# Designing a minibinder against a VOC family protein

The target is a VOC family protein from Chelativorans.

Target sequence: MSAIELAPGETGEPRGGVIAYLMLDGTTKAAALYEKAFGAKEVARHPVDEKGRTMHLHLYINGGSLMIGDPYPEYGQSAQTPAAVTLTLCVDDVDFWWNRAIATEGIEVVMPLEKMFWGDRYGQVRDPFGVSWAVVGK

Starting binder sequence: SEILEKLKKRLLYALEEIEKNGEAVRSDQFEIKYKDRKVLVSFAVNKDGYLSLIVLVPNKPQLPIFAYLDDNEKENIKKILEAVEKYLQ

Folding the sequences together gives this model.
């Protein structure tokens, strides 16, 4: 698992103007789940320790970056579940993104994908790490 | 200092291995004492030489560094080491 292949033109640099950095207990498991649910592509992973923790893992999802890492409480990092945040995926093919997400074990539907009165199609899920995600598009 | 020399050696090794073997990613992690505090250093370098580095000391926000390593006089490695030294102060 030490080799990561980048697509042509991908450098592993952070993408986006605002990038969330989540502290998740079980970051390598979260990365695997996000690959299945959201097509995440791993572009960097720091060493995994004997407890299965990594300090840093960088994913590309829908052209932007998400960064995640395990909390290291012995270094003063709090073990907290992200709260009061929804990560929104603005996508071209809403049905493809939605159906892939809800087919992934551990993903809970919070709001079914429905067409809103303003024209967007919107749905919301929660993952087993407590992170809320929205999928939106036409 | 011991941490800076260790980090320098590991960054140079990672760059050397990528150049010799064409590895897509080289990563490393180590813990060391610095002024009676433990310091955790973790990094990965991709085949193009792009580094992500995290330095963590107890009860301080972690230091992230994202930079290309280059072999032009190792100037970026020197800048990285200076940034880490400043963080540890």
């Amino acid at each position: 698992m030490s080799a990561i292949e980048l697509a042509p033109g991908e450098t592993g640099e952070p993408r986006g103007g605002v990038i969330a950095y989540l502290m998740l207990d079980g970051t390598t498991k979260a990365a695997a789940l996000y690959e299945k649910a959201f097509g995440a592509k791993e572009v960097a992973r720091h060493p995994v320790d004997e407890k299965g923790r990594t300090m840093h893992l960088h994913l590309y999802i829908n052209g932007g970056s998400l960064m995640i890492g395990d909390p290291y409480p012995e270094y003063g990092q709090s073990a907290q579940t992200p709260a009061a945040v929804t990560l929104t995926l603005c996508v071209d093919d809403v049905d493809f993104w939605w159906n892939r997400a809800i087919a992934t074990e551990g993903i809970e539907v919070v709001m079914p994908l429905e067409k809103m009165f303003w024209g967007d199609r919107y749905g919301q899920v929660r993952d087993p790490f407590g992170v809320s995600w929205a999928v939106v598009g036409k | 200092s011991e941490i800076l020399e260790k980090l320098k050696k590991r960054l140079l090794y990672a760059l050397e291995e990528i150049e010799k073997n064409g590895e897509a990613v080289r990563s490393d992690q180590f813990e060391i004492k610095y002024k009676d505090r433990k310091v955790l250093v973790s990094f990965a370098v991709n085949k193009d030489g792009y580094l992500s580095l995290i330095v963590l000391v107890p009860n301080k926000p972690q230091l992230p560094i994202f930079a290309y390593l280059d072999d032009n006089e190792k100037e970026n490695i020197k800048k990285i080491l200076e940034a880490v030294e400043k963080y540890l102060q």

All structures and binding outcomes described here come from computational prediction, not from measurement.

## Q29→M + Y50→R + F66→Y

How do these three strand changes compare with the starting design?

The candidate scores below it. The binder's M29 adds target D49 to its contact with P47, and R50 forms a salt bridge with target E13. However, positions 50 and 66 both lose target P14, and the binder's Y68 loses its hold on E13. These losses may outweigh the new charge pair. The start remains the running best.

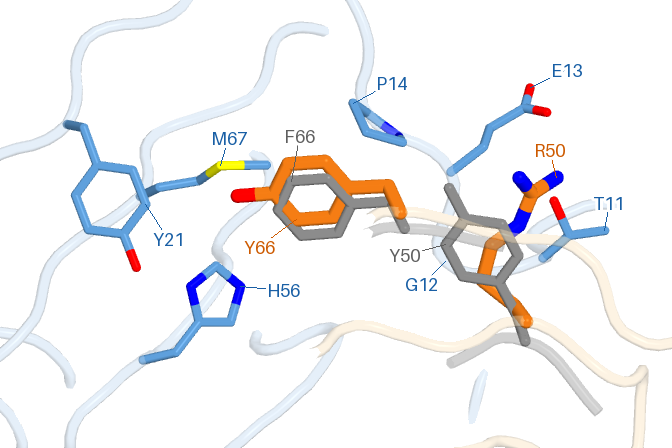
Y50→R and F66→Y near target E13, P14, H56 and M67, with old side chains gray, new ones orange and target residues blue. Throughout, dashed lines are the polar contacts of just the one model drawn; the description keeps to bonds found in a majority of the models.

## A44→F

What does an aromatic ring in the binder's second strand do?

Predicted affinity rises. The binder's alanine only grazed target R45 and H46, whereas phenylalanine rests against target I4 and A44. The ring probably covers a nonpolar patch that a methyl group cannot reach. This becomes the running best.

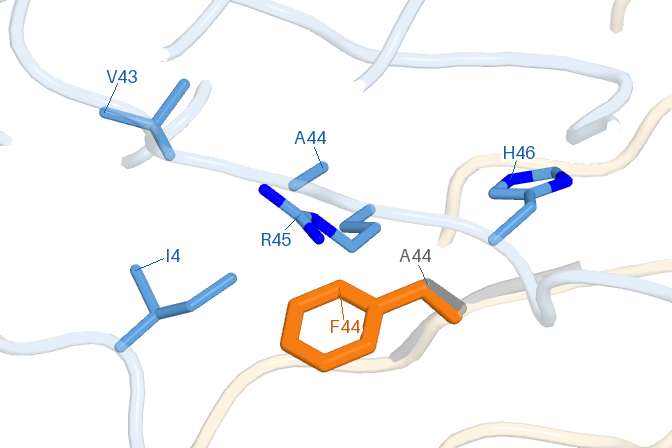
Binder A44→F beside target I4, A44, R45 and H46.

## F44→G + N59→G + Y68→K

How does the binder fare with two glycines and a lysine?

The calculation disfavors it, so the changes are dropped. Binder G44 makes a backbone hydrogen bond to target H46 but gives up I4 and A44. In a loop, G59 loses the backbone bond to target Y75, and K68 in the fourth strand abandons target E13. Any of these losses could contribute.

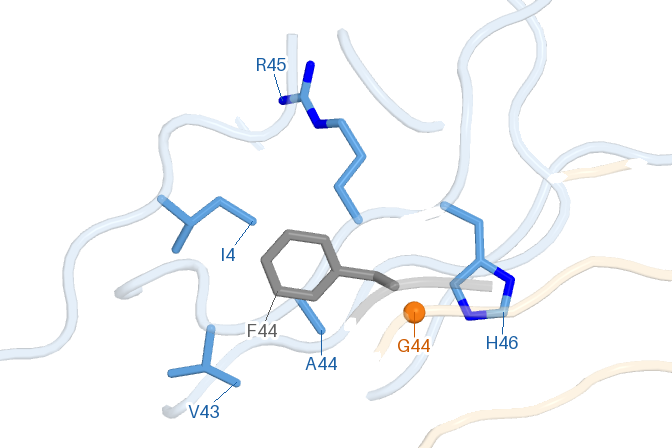
F44→G beside target I4, A44 and H46.

## V25→E + Q29→M + I54→A + P64→Y

What follows from changing the first, third and fourth strands together?

The candidate scores above the running best and replaces it. The binder's Y64 reaches target Y21, where proline had no lasting contact. M29 lies against target P47 and D49, giving up M55 and Y72, while E25 just brushes target I4. The smaller A54 keeps target M55 but releases H46 and H56, and binder Q62 now also meets M55. The new aromatic contact is a plausible help, though no change is isolated.

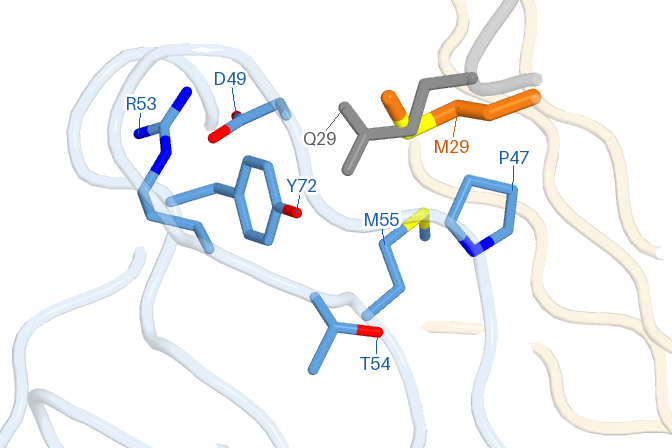
Q29→M near target P47, D49, M55 and Y72.

## E25→R + M29→Q + Y50→F + Y64→P

What happens when positions 29 and 64 revert, alongside changes at 25 and 50?

Predicted affinity falls sharply, and the running best stays. The binder's P64 loses target Y21, Q29 loses D49, and R25 finds no lasting partner. Binder Q62 also drops its hydrogen bond to target Q77. F50 keeps tyrosine's contacts with target G12, E13 and P14, so suspicion rests mainly on the other changes.

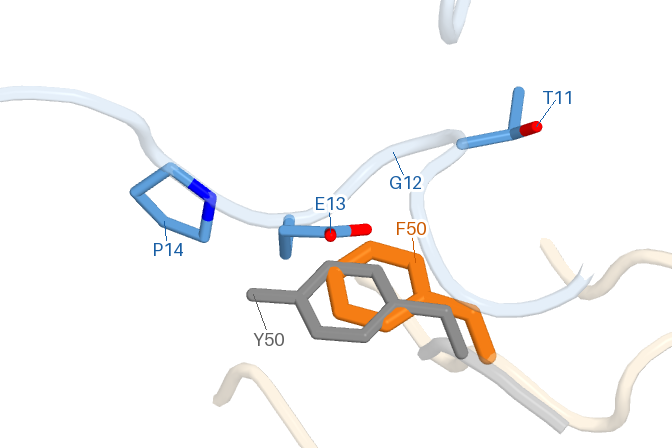
Y50→F beside target G12, E13 and P14.

## E25→Q + M29→Y + S52→L

How does a leucine in the third strand do with two first-strand changes?

This candidate is strongly disfavored by the calculation and is set aside. The binder's L52 touches target A44, H46 and H56 and keeps its backbone bond to H46, but cannot make serine's side-chain hydrogen bond. Y29 loses target D49, and Q25 drifts from I4. Added nonpolar contact apparently fails to repay these losses.

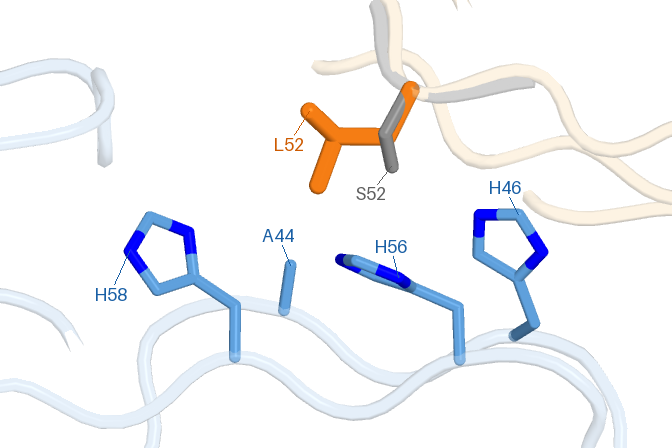
S52→L among target A44, H46, H56 and H58.

## S27→K + V39→L + Y50→I + L56→Y

Where do these changes across three strands leave the binder?

It scores far below the running best, which stands. New hydrogen bonds run from binder K27 to the backbone of target R45, and from Y56 to that of target M55 and D70. Yet binder positions 56 and 58 stop packing against target Y75, and I50 trades target G12, E13 and P14 for T11. L39, like valine, hardly meets the target. Disturbed packing may cost more than the new bonds return.

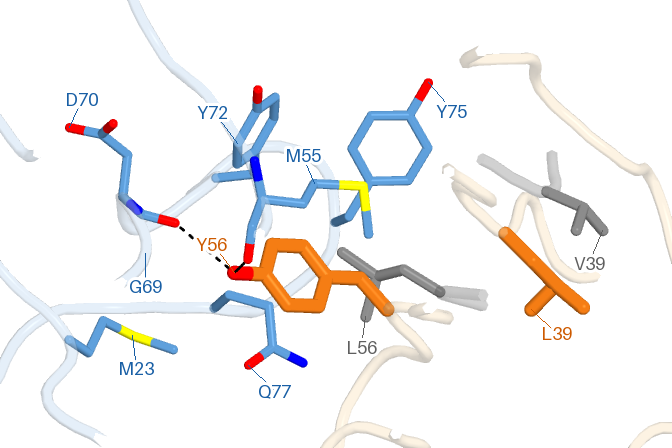
L56→Y and V39→L near target M55, D70, Y72, Y75 and Q77.

## F44→A + V57→F + F66→K

What if two phenylalanines go and another appears in a loop?

Predicted affinity is about unchanged, and the running best stays. Binder A44 loses the contact with target I4 and A44. K66 leaves target M67 but hydrogen-bonds to H56 and H58, while F57 only skims target Y75. Since F44 helped on its own, gains elsewhere, perhaps the lysine's bonds, may offset its removal.

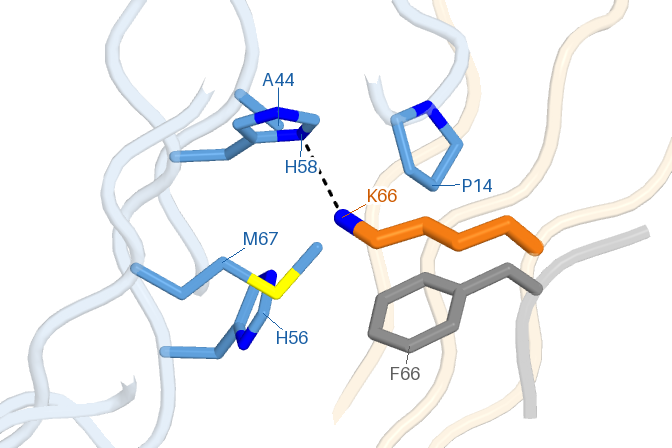
F66→K near target P14, H56, H58 and M67.

## S52→L

What does leucine at binder position 52 do by itself?

Predicted affinity drops steeply, so serine stays. Leucine keeps the backbone bond to target H46 and touches H56, but the side-chain bond to H46 is gone, as is binder Q62's bond to the M55 backbone. This change alone could account for the earlier candidate that carried it. A small hydroxyl seems to suit the histidine much better than a branched hydrocarbon does.

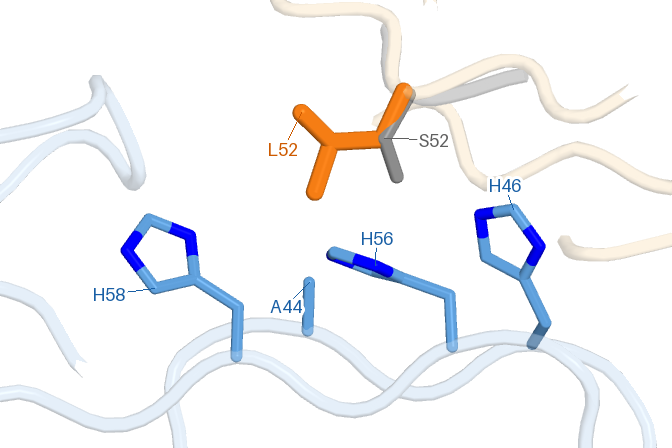
S52→L alone, beside target H46 and H56.

## M29→N + F44→E + L56→Y

How do more polar side chains fare at three nonpolar strand positions?

The calculation strongly disfavors them, and none is kept. The binder's N29 bonds to the backbone of target P47 but loses D49, and E44 loses target I4. Y56 retains leucine's partners and bonds to the backbone of target M55, while binder Q62 loses both M55 and Q77. Both candidates with Y56 score poorly, suggesting that the ring is too bulky, though it never appears alone.

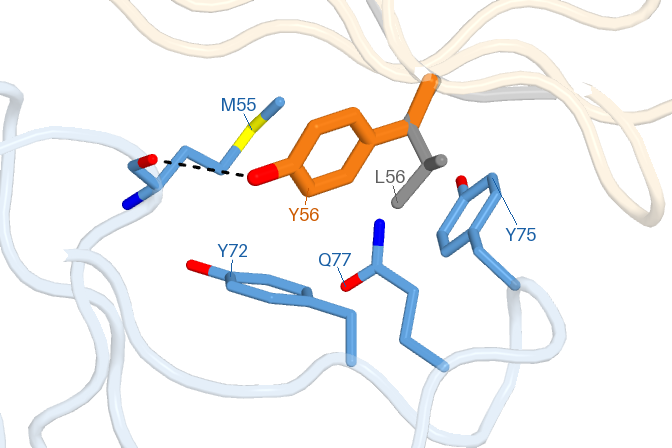
L56→Y among target M55, Y72, Y75 and Q77.

## K8→R

Does swapping one positive residue for another in the first helix matter?

The candidate scores level with the running best. Neither side chain at binder position 8 has a lasting target contact, and the charge is conserved. Lysine stays.

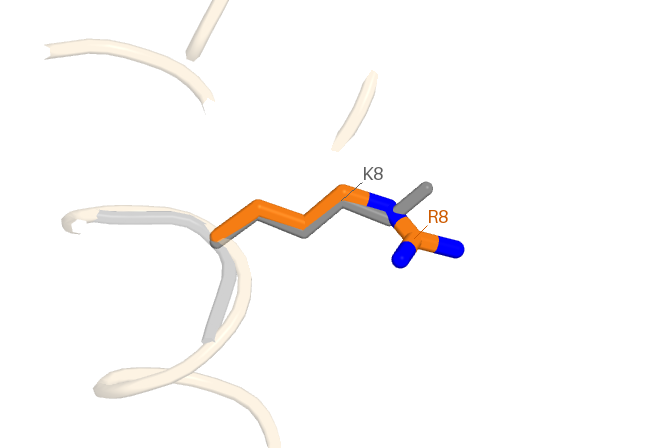
K8→R, with no target residue close enough to draw.

## D48→Y + Y50→R + Q62→A

What comes of changing two loop residues and one in the third strand?

The calculation favors this candidate, and it becomes the running best. The binder's Y48 adds target L6 to aspartate's contact with T11. R50 hydrogen-bonds to T11 and lies along G12 and E13, though P14 is lost. A62 gives up glutamine's bonds to target M55 and Q77. Better coverage of the target's N-terminal loop may explain the gain. R50 also appeared in a disfavored candidate, so its worth may depend on its neighbors.

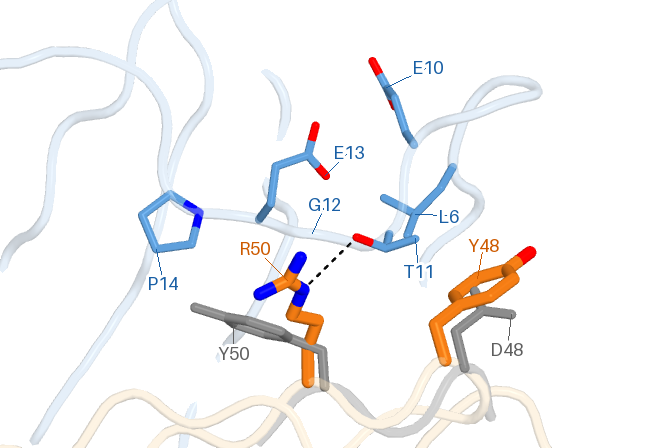
Y50→R and D48→Y along target L6, T11, G12 and E13.

## E16→S + N21→R + F66→Y

What do two helix changes and an added hydroxyl in the fourth strand bring?

Predicted affinity holds steady, and nothing is carried forward. Binder positions 16 and 21 stay clear of the target, and Y66 meets target H56 and M67 just as phenylalanine does.

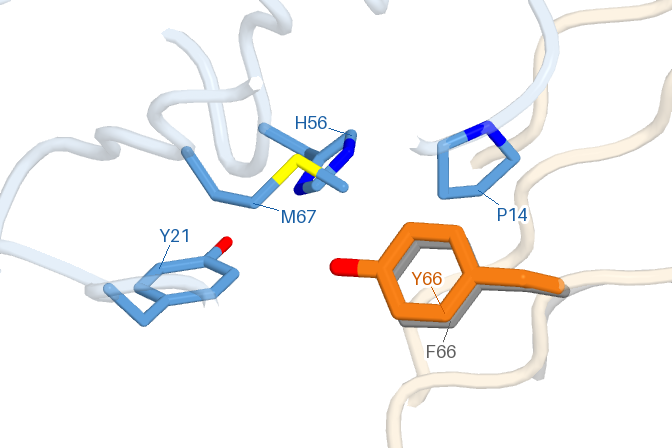
F66→Y near target P14, Y21, H56 and M67.

## F66→Y

How does tyrosine at binder position 66 do alone?

It scores about the same as the running best, so F66 stays. Here the tyrosine adds contact with target P14 and a hydrogen bond to H56, and binder Y64 bonds to target Y21. The contacts do not explain why these additions bring no predicted gain.

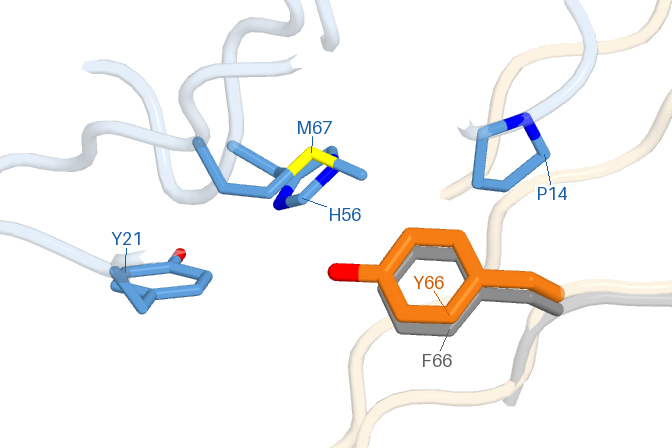
F66→Y alone, near target P14, Y21, H56 and M67.

## F44→Q + L53→S + Y64→V + F66→V

What happens when three rings and a leucine are replaced in the binder's strands?

Predicted affinity falls, and the changes are discarded. Binder Q44 loses target I4, and V66 exchanges target H56 and M67 for P14. V64 still reaches target Y21, and S53 stays at the fringe of H46. The hydrogen bonds from binder E25 to target I4 and from R50 to T11 also disappear. Reduced nonpolar coverage is a likely cause, but it cannot be pinned on one position.

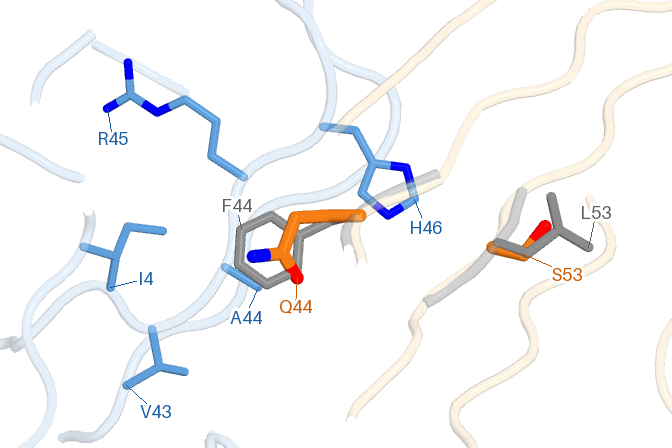
F44→Q and L53→S near target I4, A44 and H46.

## S42→H

What does histidine do in the middle of the second strand?

The calculation disfavors it, and serine remains. Binder H42 touches target P47 and M55 as well as H46, but loses serine's hydrogen bond to H46. As at position 52, a small polar partner for this target histidine appears to be worth more than extra bulk.

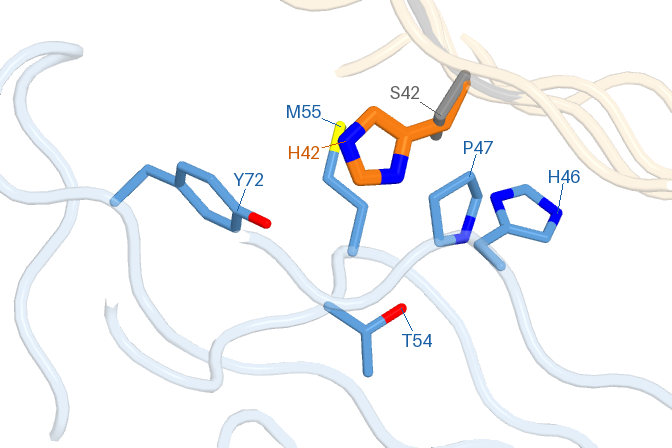
S42→H beside target H46, P47 and M55.

## E82→D

Does shortening an acidic side chain in the second helix have an effect?

The calculation shows no real preference. Binder position 82 is away from the interface with either residue, and its charge is the same. E82 is retained.

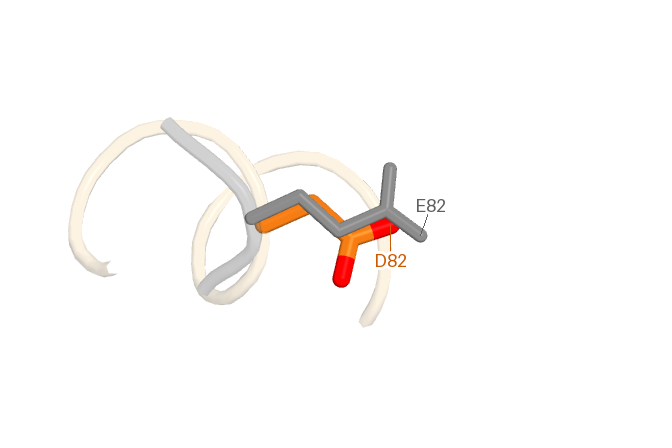
E82→D, with no target residue near enough to show.

## E25→D + D28→Q + K38→A

How do these changes in the first two strands compare with the running best?

The candidate scores below it and is dropped. The binder's D25 preserves the contact with target A3 and the bond to the I4 backbone, and Q28 remains marginal to target P47. A38 keeps target Y75 but loses E74, and binder R50's bond to target T11 lapses. Removing a positive charge beside E74 may be the cost, although K38→A is not tested alone.

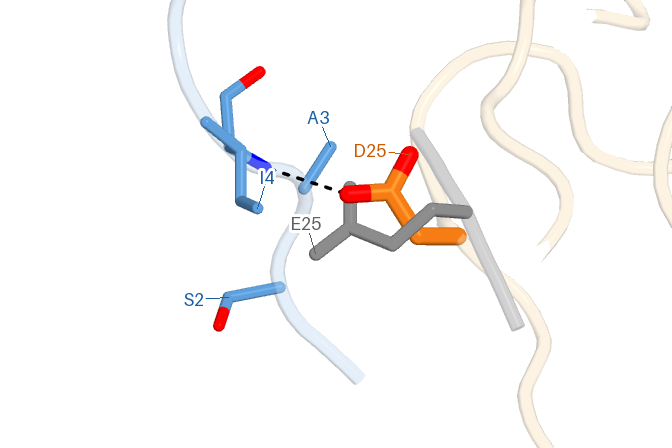
E25→D beside target S2, A3 and I4.

## The final design

The overall best carries V25→E + Q29→M + A44→F + D48→Y + Y50→R + I54→A + Q62→A + P64→Y. It scores far above the start, and its interface is predicted with confidence.

Final sequence: SEILEKLKKRLLYALEEIEKNGEAERSDMFEIKYKDRKVLVSFFVNKYGRLSLAVLVPNKPALYIFAYLDDNEKENIKKILEAVEKYLQ

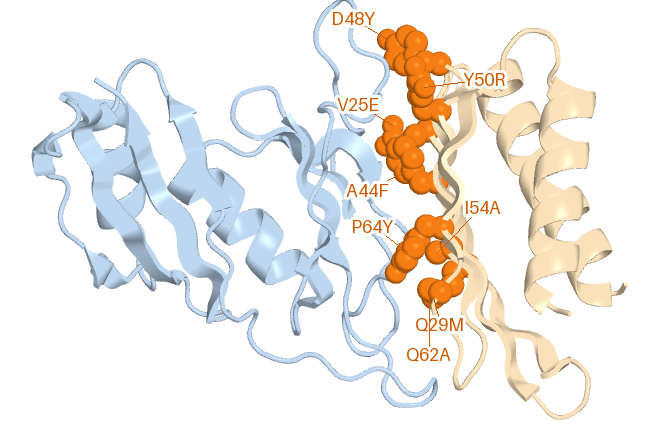
The final complex, with the target pale blue, the binder pale orange and side chains that differ from the start as orange spheres.

## What the target wants from a binder

The predictions favor small hydroxyl side chains at binder positions 42 and 52, both hydrogen-bonded to target H46, and an aromatic ring at 44 over target I4 and A44. Single changes support all three.

Evidence from combined changes points to Y48 and R50 along the target loop from L6 to E13, Y64 against target Y21, and M29 against target P47 and D49. Around target Y75, the favored design retains binder L40 and L56 for nonpolar packing, E31 and the N59 backbone for hydrogen bonds, and K38, which also meets E74. Binder position 66 takes phenylalanine or tyrosine about equally well against target H56 and M67.

The calculation argues against bulky replacements for either serine and, less certainly, against tyrosine at 56 or stripping several rings at once. The helix changes tried make little predicted difference, and extra contacts alone are no guarantee of higher predicted affinity.